Designing an antibody against a cyanobacterial hydrolase-like domain

The target is a KANL3/Tex30 alpha/beta hydrolase-like domain-containing protein from Synechococcales.

Target sequence: MGGRIASLLLDELHASTTVAAGVCLGYPFHPLGKPAQLRTHHLIDLSAPCLIFQGERDAMGRQDEVEVYSMSSAVTLQWIPDGDHSFSPRKRSGRTEEQNLCLAVQHVHSFLDSVCC

Starting antibody Fv, with heavy and light chains each numbered sequentially: VH: DVQLQESGPSLVKPSQTLSLTCSVTGDSISNKLLSWIRKFPGNRLEYMGYVSSTGYTAYNPSLKSRISITRDTSKNQYYLDLNSVTTEDTATYYCANPAGIYWGQGTLVTVSA VL: DIVLTQSPATLSVTPGNSVSLSCRASQSVKYYLHWYQQKSHESPRLLIKYIDELLSGIPSRFSGSGSGTDFTLSINSVETEDFGMYFCQQSDDGTRTFGGGTKLEIK

Co-folded model of the target and the binder:
């Protein structure tokens, strides 16, 4: 259930001039089934620090797709092990959704400290 | 320019462990993935597995009890270990990114007594 | 485990003619189907990703089609540089597999 709020607001927050630093939980790099329709052009020149948590198996941007995209150095990607768009891992991974969400929370704290320094 | 290069022994005896290194230049591997693929003498390709940036691995089930893929981000290297080899493991071994854009040149490993 | 069956195993063609190579999956791989070319003494080369997306630098005589379990690589007006091995590869859901390959050779 939790962990999706920032992903639903990403395009709105990205368009805002008041966003100094952003955290996104699951970025929709492309629509489902349309991997050529990239939503990355505004990430190329982004100057504000932006942390994206992305599931490795997220169908809107899997790790193997995203690793070759062009993005600003202000964008930091933190991959969620075996996670889908909800960060839910498969049973065979040995991980739980709660473990994946806890990983994200730990990294948010570190990211905010680096921006505020 | 991202470049991948395989290295390791070209000859391994049966029952030993085949160990290969993939060295990466031109980019950091800290947020990248890597796959190992091999080509048998009959020109068949086999996807062996990959390791993700978080250390998650996915292995070909036929190799699962024998294969280990690891990495060392401080050396910018990936490793393949294949245990208990037989002559059927004779192949050219490649490292590549899972997207299939960057490939090493391949290294032939012969398993022979 | 998802099995990809390529046919034919060998395809002999005169340059200038067109060919189609088949790949069938044992279960749906959605759109996660890719095509590679491998010539002698070279590393594999990605031609097409996600069924029909041609990579930059690949000639437009190559095209892909299909859905679900049934996929086709088409080469219009085969050129001599096109001879070699062709593999389909699926990347659905973690484990990845190659088809057995089709050898394209001069007739």
């Amino acid at each position: 259930m939790g962990g999706r709020i920032a992903s639903l607001l990403l395009d709105e927050l990205h368009a805002s001039t008041t966003v100094a630093a952003g955290v996104c939980l699951g970025y929709p790099f492309h629509p489902l089934g349309k991997p050529a329709q990239l939503r990355t052009h505004h990430l190329i020149d982004l100057s504000a620090p932006c942390l994206i948590f992305q599931g490795e198996r997220d169908a809107m941007g899997r790790q193997d797709e995203v690793e070759v995209y062009s993005m600003s150095s202000a964008v930091t990607l933190q991959w969620i092990p075996d996670g889908d768009h909800s960060f839910s891992p498969r049973k065979r991974s040995g991980r739980t959704e709660e473990q994946n969400l806890c990983l994200a929370v730990q990294h948010v704290h570190s990211f905010l400290d680096s921006v505020c320094c | 320019d991202v470049q991948l290069q395989e290295s390791g022994p070209s000859l391994v005896k049966p029952s030993q462990t085949l160990s290969l290194t993939c060295s990466v230049t031109g980019d950091s591997i800290s947020n990248k993935l890597l796959s190992w693929i091999r080509k048998f003498p009959g020109n068949r390709l086999e996807y062996m597995g990959y390791v993700s940036s978080t250390g998650y691995t996915a292995y070909n089930p036929s190799l699962k009890s024998r294969i280990s893929i690891t990495r060392d981000t401080s050396k910018n290297q990936y490793y393949l270990d294949l245990n208990s080899v037989t002559t059927e493991d004779t192949a050219t071994y490649y490292c590549a990114n899972p997207a299939g854009i960057y490939w090493g040149q391949g290294t032939l490993v012969t398993v022979s007594a | 485990d998802i099995v990809l069956t390529q046919s034919p195993a060998t395809l002999s063609v005169t340059p200038g003619n067109s060919v189609s190579l088949s790949c069938r999956a044992s279960q749906s791989v959605k759109y996660y189907l890719h095509w590679y070319q491998q010539k002698s003494h070279e590393s594999p080369r990605l031609l097409i990703k996600y069924i029909d997306e041609l990579l930059s630098g690949i000639p437009s005589r190559f095209s892909g089609s299909g859905s679900g379990t049934d996929f086709t690589l088409s080469i219009n007006s085969v050129e001599t540089e096109d001879f070699g091995m062709y593999f389909c590869q699926q990347s659905d859901d973690g484990t990845r597999t190659f088809g057995g390959g089709t050898k394209l050779e001069i007739k």

All structures and binding effects here are computed estimates that await experimental testing.

Problem. Heavy K32 in CDR-H1 hydrogen-bonds to the backbone of target E67, and heavy S53 in CDR-H2 to target Q63. What do heavy K32H and S53W do together?

Solution. Predicted affinity decreases sharply, and no reliable pose emerges. Histidine may fall short of lysine's reach, or the rigid indole may not fit. The starting design remains the current lead.

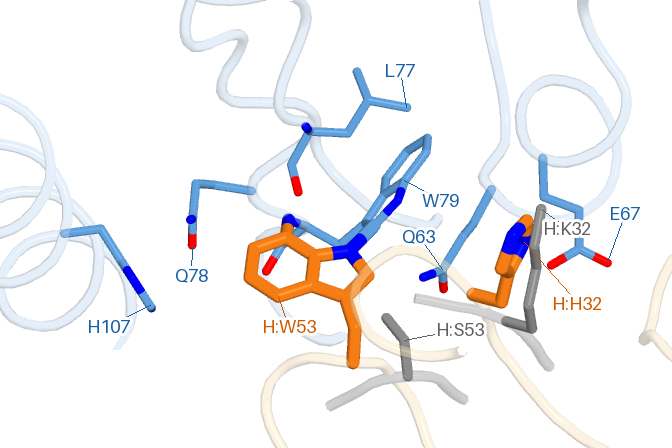
Heavy K32H and S53W near target Q63, E67 and W79, with old side chains gray, new ones orange and target residues blue. The close-ups each come from a single predicted structure, whose polar contacts are dashed; the discussion ignores those that don't recur across predictions.

Problem. Heavy N31 grazes target Q63, L77 and W79, while heavy A99 in CDR-H3 grazes target D64, E67 and V68. How do heavy N31F and A99H fare?

Solution. The pair is computed to be unfavorable and is dropped. The binding mode becomes uncertain, perhaps because one of these sites lacks room for a ring.

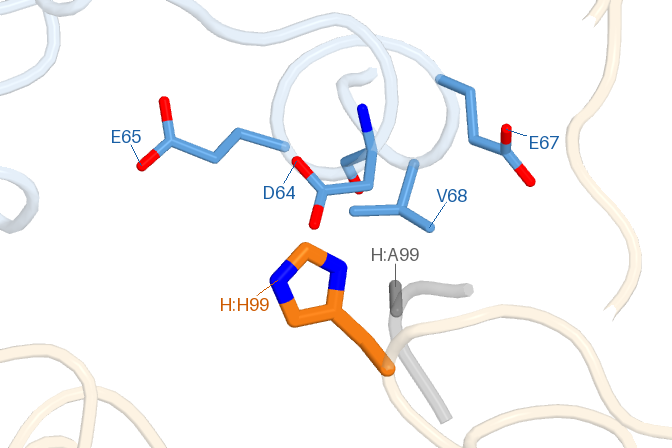
Heavy A99H beside target D64, E65, E67 and V68.

Problem. Light D92 in CDR-L3 makes only marginal contact with target R62. Does light D92S matter?

Solution. It is predicted to be strongly deleterious, leaving no dependable pose, and is discarded. So faint a contact does not explain this, though the carboxylate might shape the loop or attract the arginine from a distance.

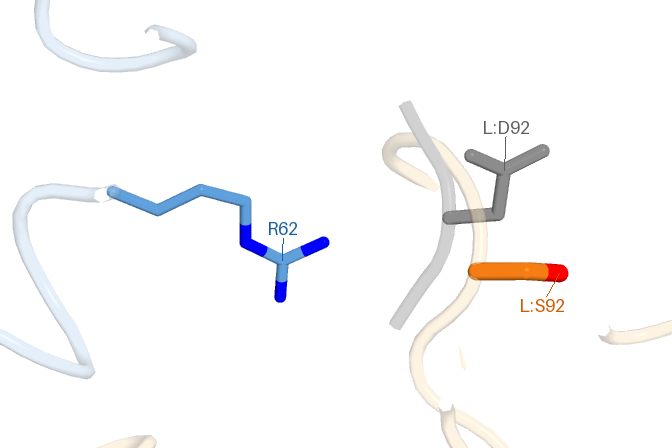
Light D92S near target R62.

Problem. In CDR-L1, light Y31 rests against target G33 and P35, and light Y32 against target R62. What follows from light Y31L and Y32G?

Solution. The mutant is predicted to destabilize the complex greatly, so the lead stands. It cannot be placed with confidence. Flat rings suit proline and arginine surfaces, and losing both probably removes important packing.

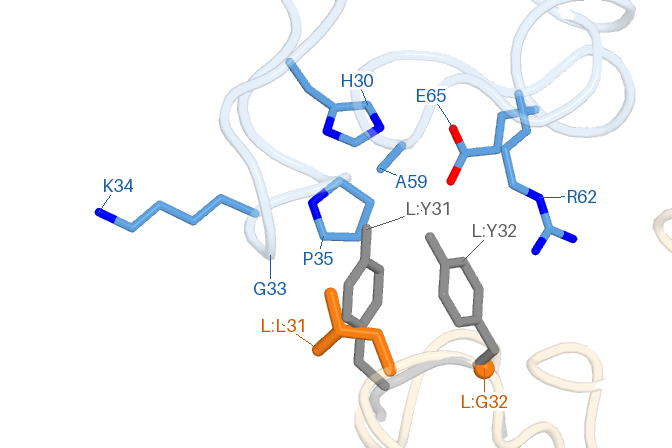
Light Y31L and Y32G, overlaid on the lead's pose, near target G33, P35 and R62.

Problem. Heavy Y56 lies against target D82 and S93 and hydrogen-bonds to target R90. Light Y32 covers target R62. What about heavy Y56H with light Y32F?

Solution. Predicted affinity decreases, and neither replacement is kept. Light F32 still covers target R62, but heavy H56 only brushes target E56 and D82. The lost contacts make the histidine the likelier cause.

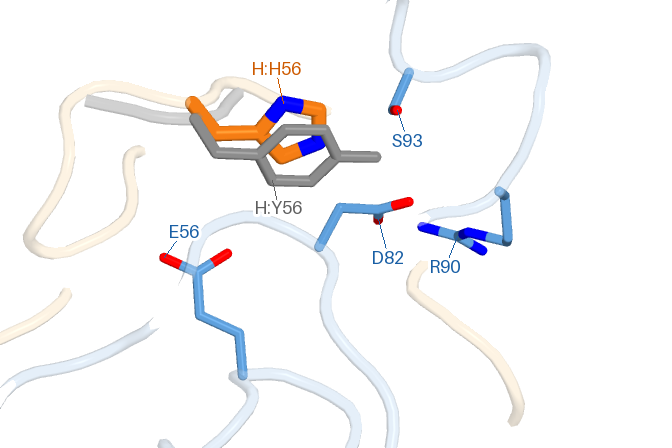
Heavy Y56H among target E56, D82, R90 and S93.

Problem. Heavy L33 touches target Q63 and makes a backbone hydrogen bond to target E67. Light S91 hydrogen-bonds to target R62 through backbone and side chain. What do heavy L33I and light S91T bring?

Solution. They are predicted to be neutral, and the lead is unchanged. Heavy I33 contacts target Q63 and D64 but loses the bond to E67, while light T91 keeps only its backbone bond. Light Y32 gains a hydrogen bond to target E65 as other contacts fade, so gains and losses may cancel.

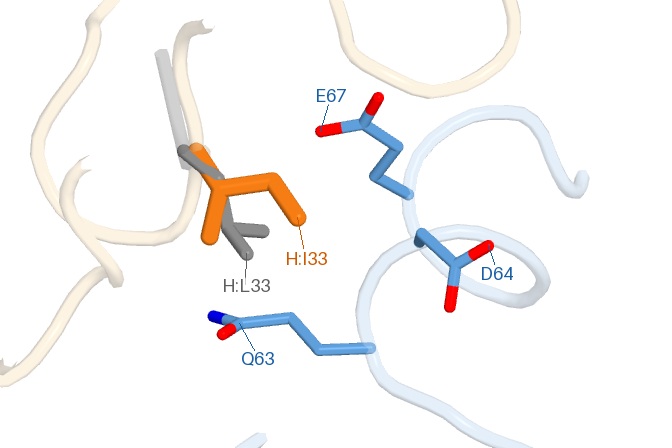
Heavy L33I beside target Q63, D64 and E67.

Problem. Light E53 in CDR-L2 leans on target A36 and hydrogen-bonds to its backbone. Light D93 forms salt bridges with target R57 and R90. What happens with light E53D and D93S?

Solution. This combination is computed to be unfavorable and is set aside. Neither new residue holds a steady contact, and light Y50 loses its hydrogen bond to target E65. Aspartate may be too short, and serine has no charge to offer the arginines, but their shares cannot be separated.

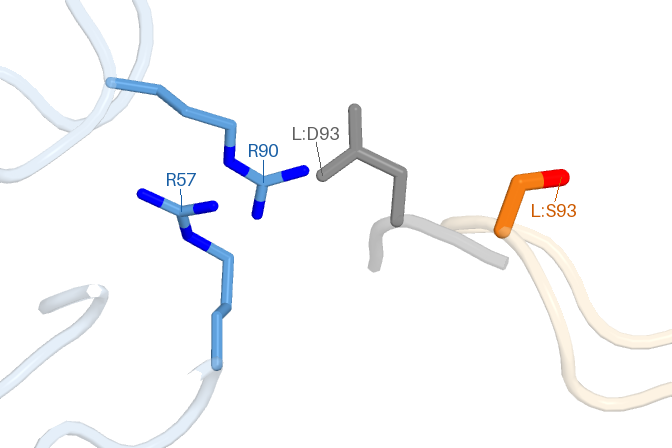
Light D93S near target R57 and R90.

Problem. Light Y50 sits against target P35 and E65 and hydrogen-bonds to the latter. What is the effect of light Y50H?

Solution. Predicted affinity increases, and this mutant becomes the current lead. Histidine keeps all those contacts. Light E53 gains packing against target P35, although light D93 loses its salt bridge to target R90. The smaller ring may fit more closely while still bonding to the glutamate.

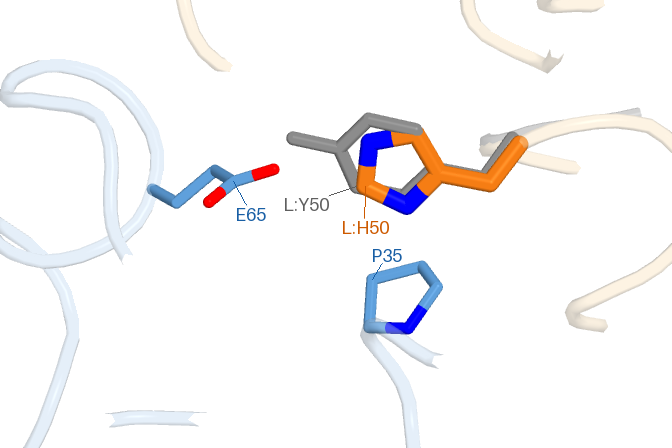
Light Y50H beside target P35 and E65.

Problem. Heavy P98 in CDR-H3 just reaches target D64 and E67. How does heavy P98L fare?

Solution. The replacement is predicted to be neutral and is not retained. Leucine settles against target D64, apparently too little gain to matter here.

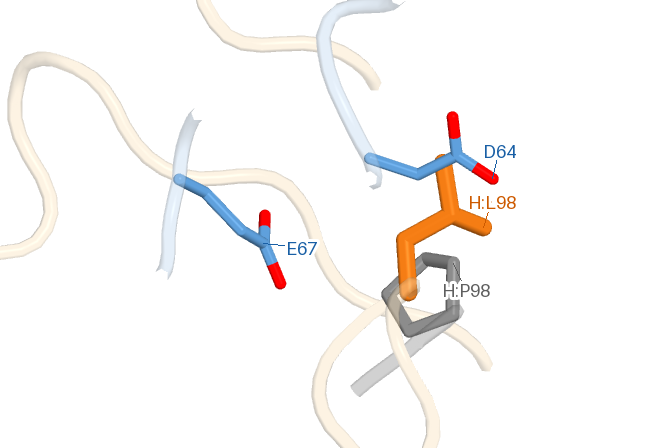
Heavy P98L near target D64 and E67.

Problem. Heavy L33 now contacts target Q63 and E67, with its backbone bond intact, and light Y32 lies against target R62. What do heavy L33S and light Y32R do?

Solution. They are predicted to destabilize the complex severely and are rejected. No convincing pose is found. An arginine facing target R62 could be repelled, although the loss of leucine's packing may also contribute.

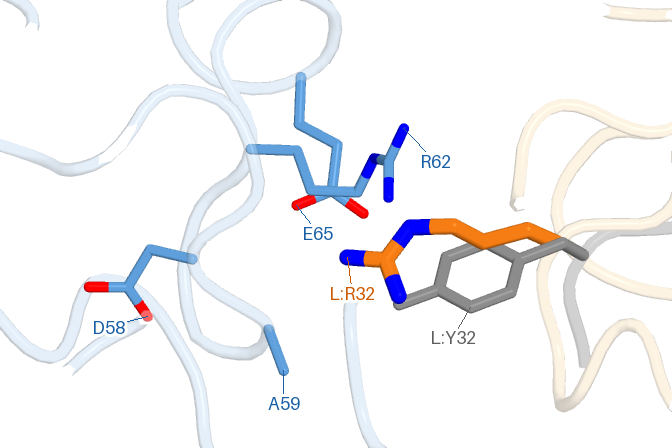
Light Y32R near target D58, A59, R62 and E65.

Problem. Heavy S53 hydrogen-bonds to target Q63, and light G94 skims target R90. What comes of heavy S53M with light G94D?

Solution. The pair is predicted to be beneficial, and both enter the current lead. Heavy M53 lies across target Q63, E67 and W79, with a backbone hydrogen bond to Q63. Light D94 forms salt bridges with target R90 and R92, while light D93 loses its bridge to target R57. Flexible methionine may fit where tryptophan could not, and aspartate complements the arginines. Either could account for the gain.

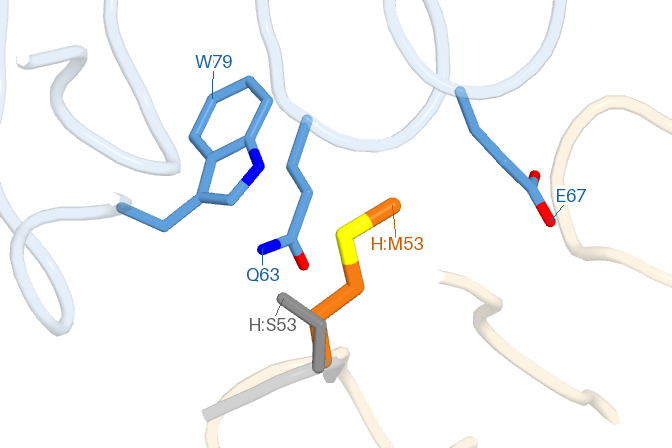
Heavy S53M beside target Q63, E67 and W79.

Problem. Heavy L33 now touches target Q63, D64 and E67, while heavy S52 grazes target E56 and Q63. What is expected of heavy L33D and S52R?

Solution. Predicted affinity falls steeply, with no trustworthy pose, and the lead holds. Aspartate would face two target carboxylates, and arginine may be too large for the serine's place.

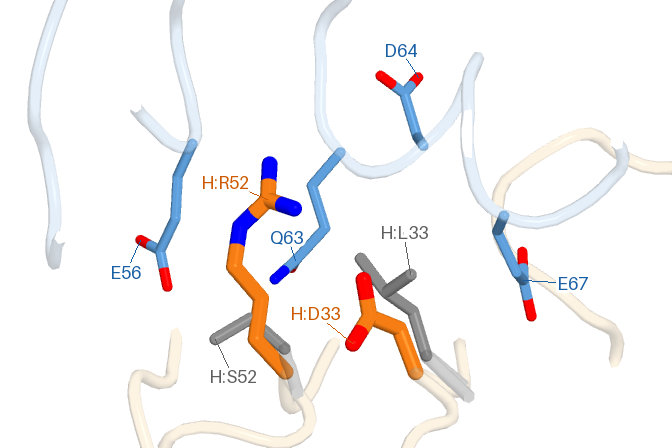
Heavy L33D and S52R, overlaid on the lead's pose, near target E56, Q63, D64 and E67.

Problem. Light Y31 covers target G33 and P35, and light E53 touches and hydrogen-bonds to target A36. How do light Y31N and E53L fare?

Solution. The mutant is computed to be unfavorable and goes no further. Light N31 keeps only target P35, light L53 scarcely reaches target A36, and light H50 loses its hold on target E65. New contacts from heavy Y56 and light Y32 apparently do not make up for this looser grip.

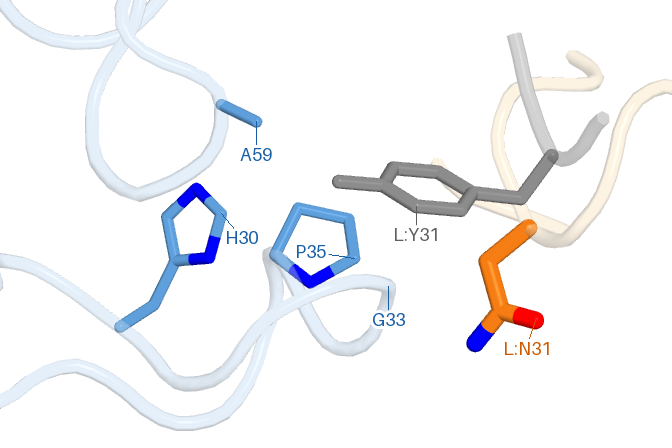
Light Y31N near target H30, G33, P35 and A59.

Problem. Light D92 still only brushes target R62. What does light D92E do?

Solution. It is predicted to be neutral, so aspartate stays. Glutamate makes the same faint contact. Set beside the serine result, this suggests that charge matters here more than length.

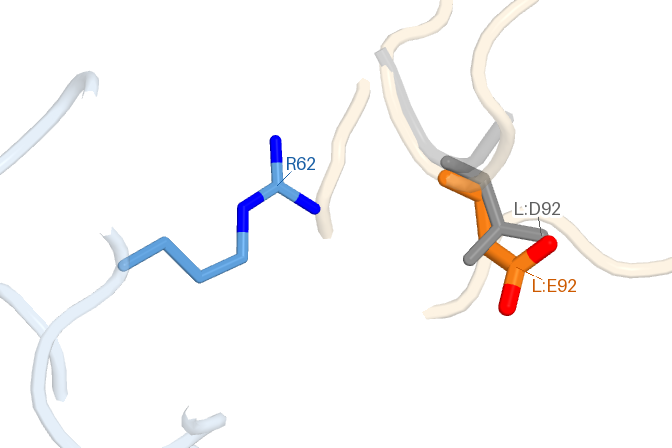
Light D92E near target R62.

Problem. Heavy Y56 hydrogen-bonds to target R90, and light Y31 rests on target G33 and P35. What about heavy Y56D with light Y31S?

Solution. The replacements are predicted to be highly deleterious and are abandoned. The pose is unresolved. Aspartate may be repelled by target E56 and D82, and serine offers little surface to the proline.

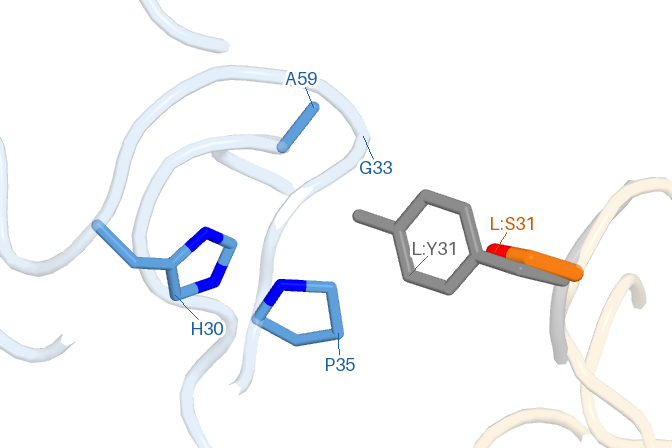
Light Y31S, overlaid on the lead's pose, near target H30, G33, P35 and A59.

Problem. Heavy L33 contacts target Q63, D64 and E67, with a backbone bond to E67, while heavy P98 skims target D64. What do heavy L33G and P98L do together?

Solution. They are predicted to stabilize the complex, giving a new current lead. Heavy G33 hardly touches the target, while heavy L98 takes over the packing against target Q63 and D64 and the backbone bond to E67. Heavy M53 and T54 gain backbone bonds to target E56, though heavy N97 and Y56 each lose a hydrogen bond. Since P98L alone was neutral in an earlier lead, glycine may make room for the leucine, whose backbone, unlike proline's, can donate a hydrogen bond. L33G is not tested alone.

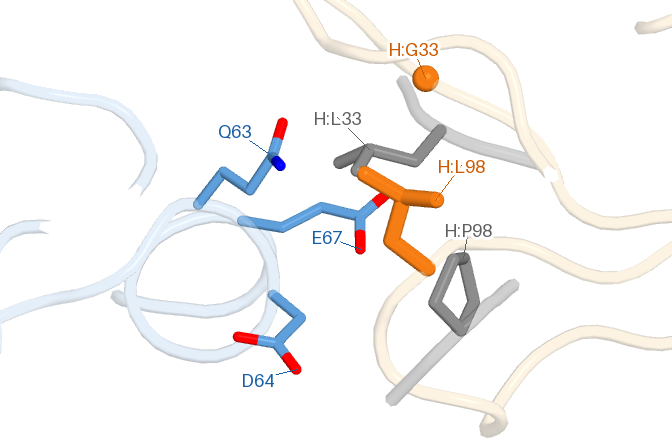
Heavy L33G and P98L beside target Q63, D64 and E67.

Problem. Light E53 lies against target P35 and A36. What is the effect of light E53V?

Solution. Predicted affinity is essentially unchanged, and glutamate is retained. Valine keeps contact with target A36, which suggests that modest packing suffices here without a charge.

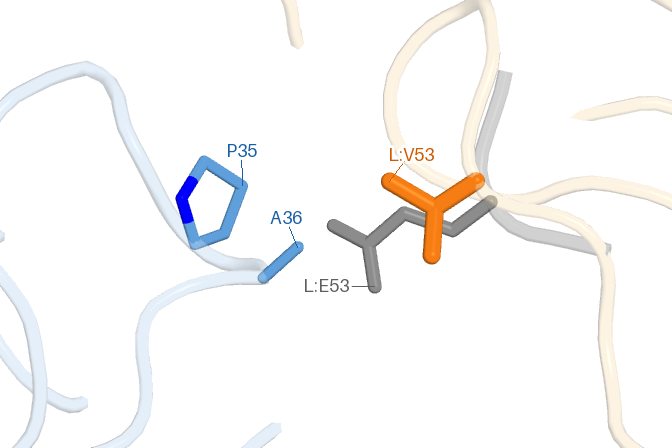
Light E53V beside target P35 and A36.

Problem. Heavy Y56 now touches target S93, and heavy A58 has no lasting target contact. What follows from heavy Y56L and A58F?

Solution. The pair is computed to be favorable and joins the current lead. Heavy L56 nestles against target P81 and D82, while heavy F58 lightly touches target D82, R90 and R92. Leucine may suit the proline better than the more polar residues tried here, but phenylalanine could share the credit.

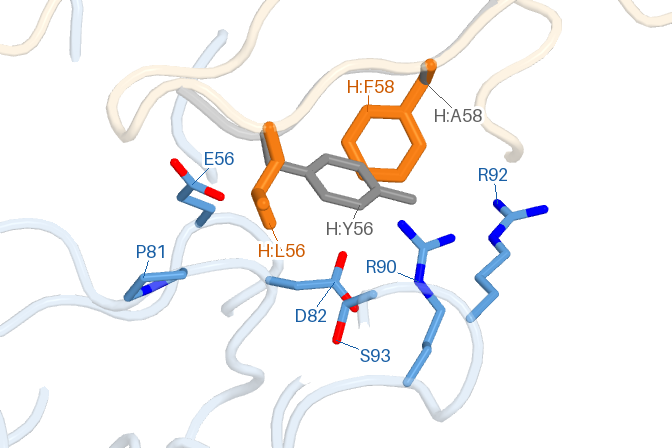
Heavy Y56L and A58F near target P81, D82, R90 and R92.

The best design carries heavy L33G, S53M, Y56L, A58F and P98L with light Y50H and G94D. Its interface is modelled with confidence, and it is predicted to bind far better than the start.

Final sequence: VH: DVQLQESGPSLVKPSQTLSLTCSVTGDSISNKGLSWIRKFPGNRLEYMGYVSMTGLTFYNPSLKSRISITRDTSKNQYYLDLNSVTTEDTATYYCANLAGIYWGQGTLVTVSA VL: DIVLTQSPATLSVTPGNSVSLSCRASQSVKYYLHWYQQKSHESPRLLIKHIDELLSGIPSRFSGSGSGTDFTLSINSVETEDFGMYFCQQSDDDTRTFGGGTKLEIK

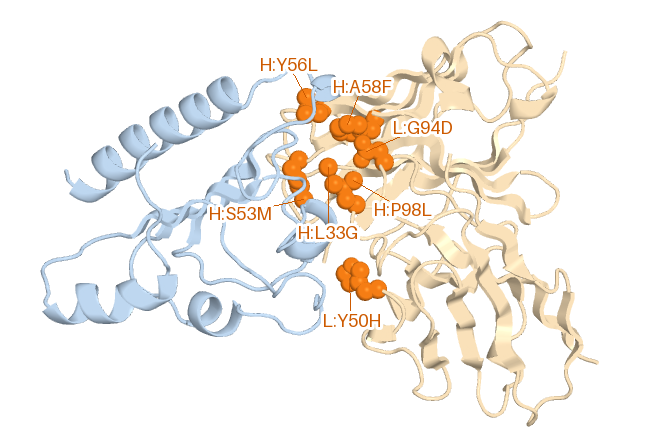
The final complex, with the target pale blue, the binder pale orange and side chains that differ from the start as orange spheres.

What does this target want from a binder? Along the target helix bearing Q63, D64 and E67, the predictions favor flexible nonpolar side chains backed by backbone hydrogen bonds: heavy M53, and heavy L98 paired with G33. They favor small hydroxyl residues at heavy 52 and 54 for target E56, and heavy L56, accompanied by F58, against target P81 and D82.

On the light chain, they favor rings at 31 and 32 against target P35 and R62, and histidine at 50 for target E65. Light S91 supplies hydrogen bonds to target R62, and light R96 pairs with target D64. An acid is preferred at light 92, and aspartate at light 94 meets target R90 and R92.

The predictions argue against removing the charge at light 92. With less certainty, because these replacements come in pairs, they also disfavor stripping the CDR-L1 rings, placing tryptophan at heavy 53 or arginine at heavy 52 or light 32, and putting acids at heavy 33 or 56, where the target already presents its own.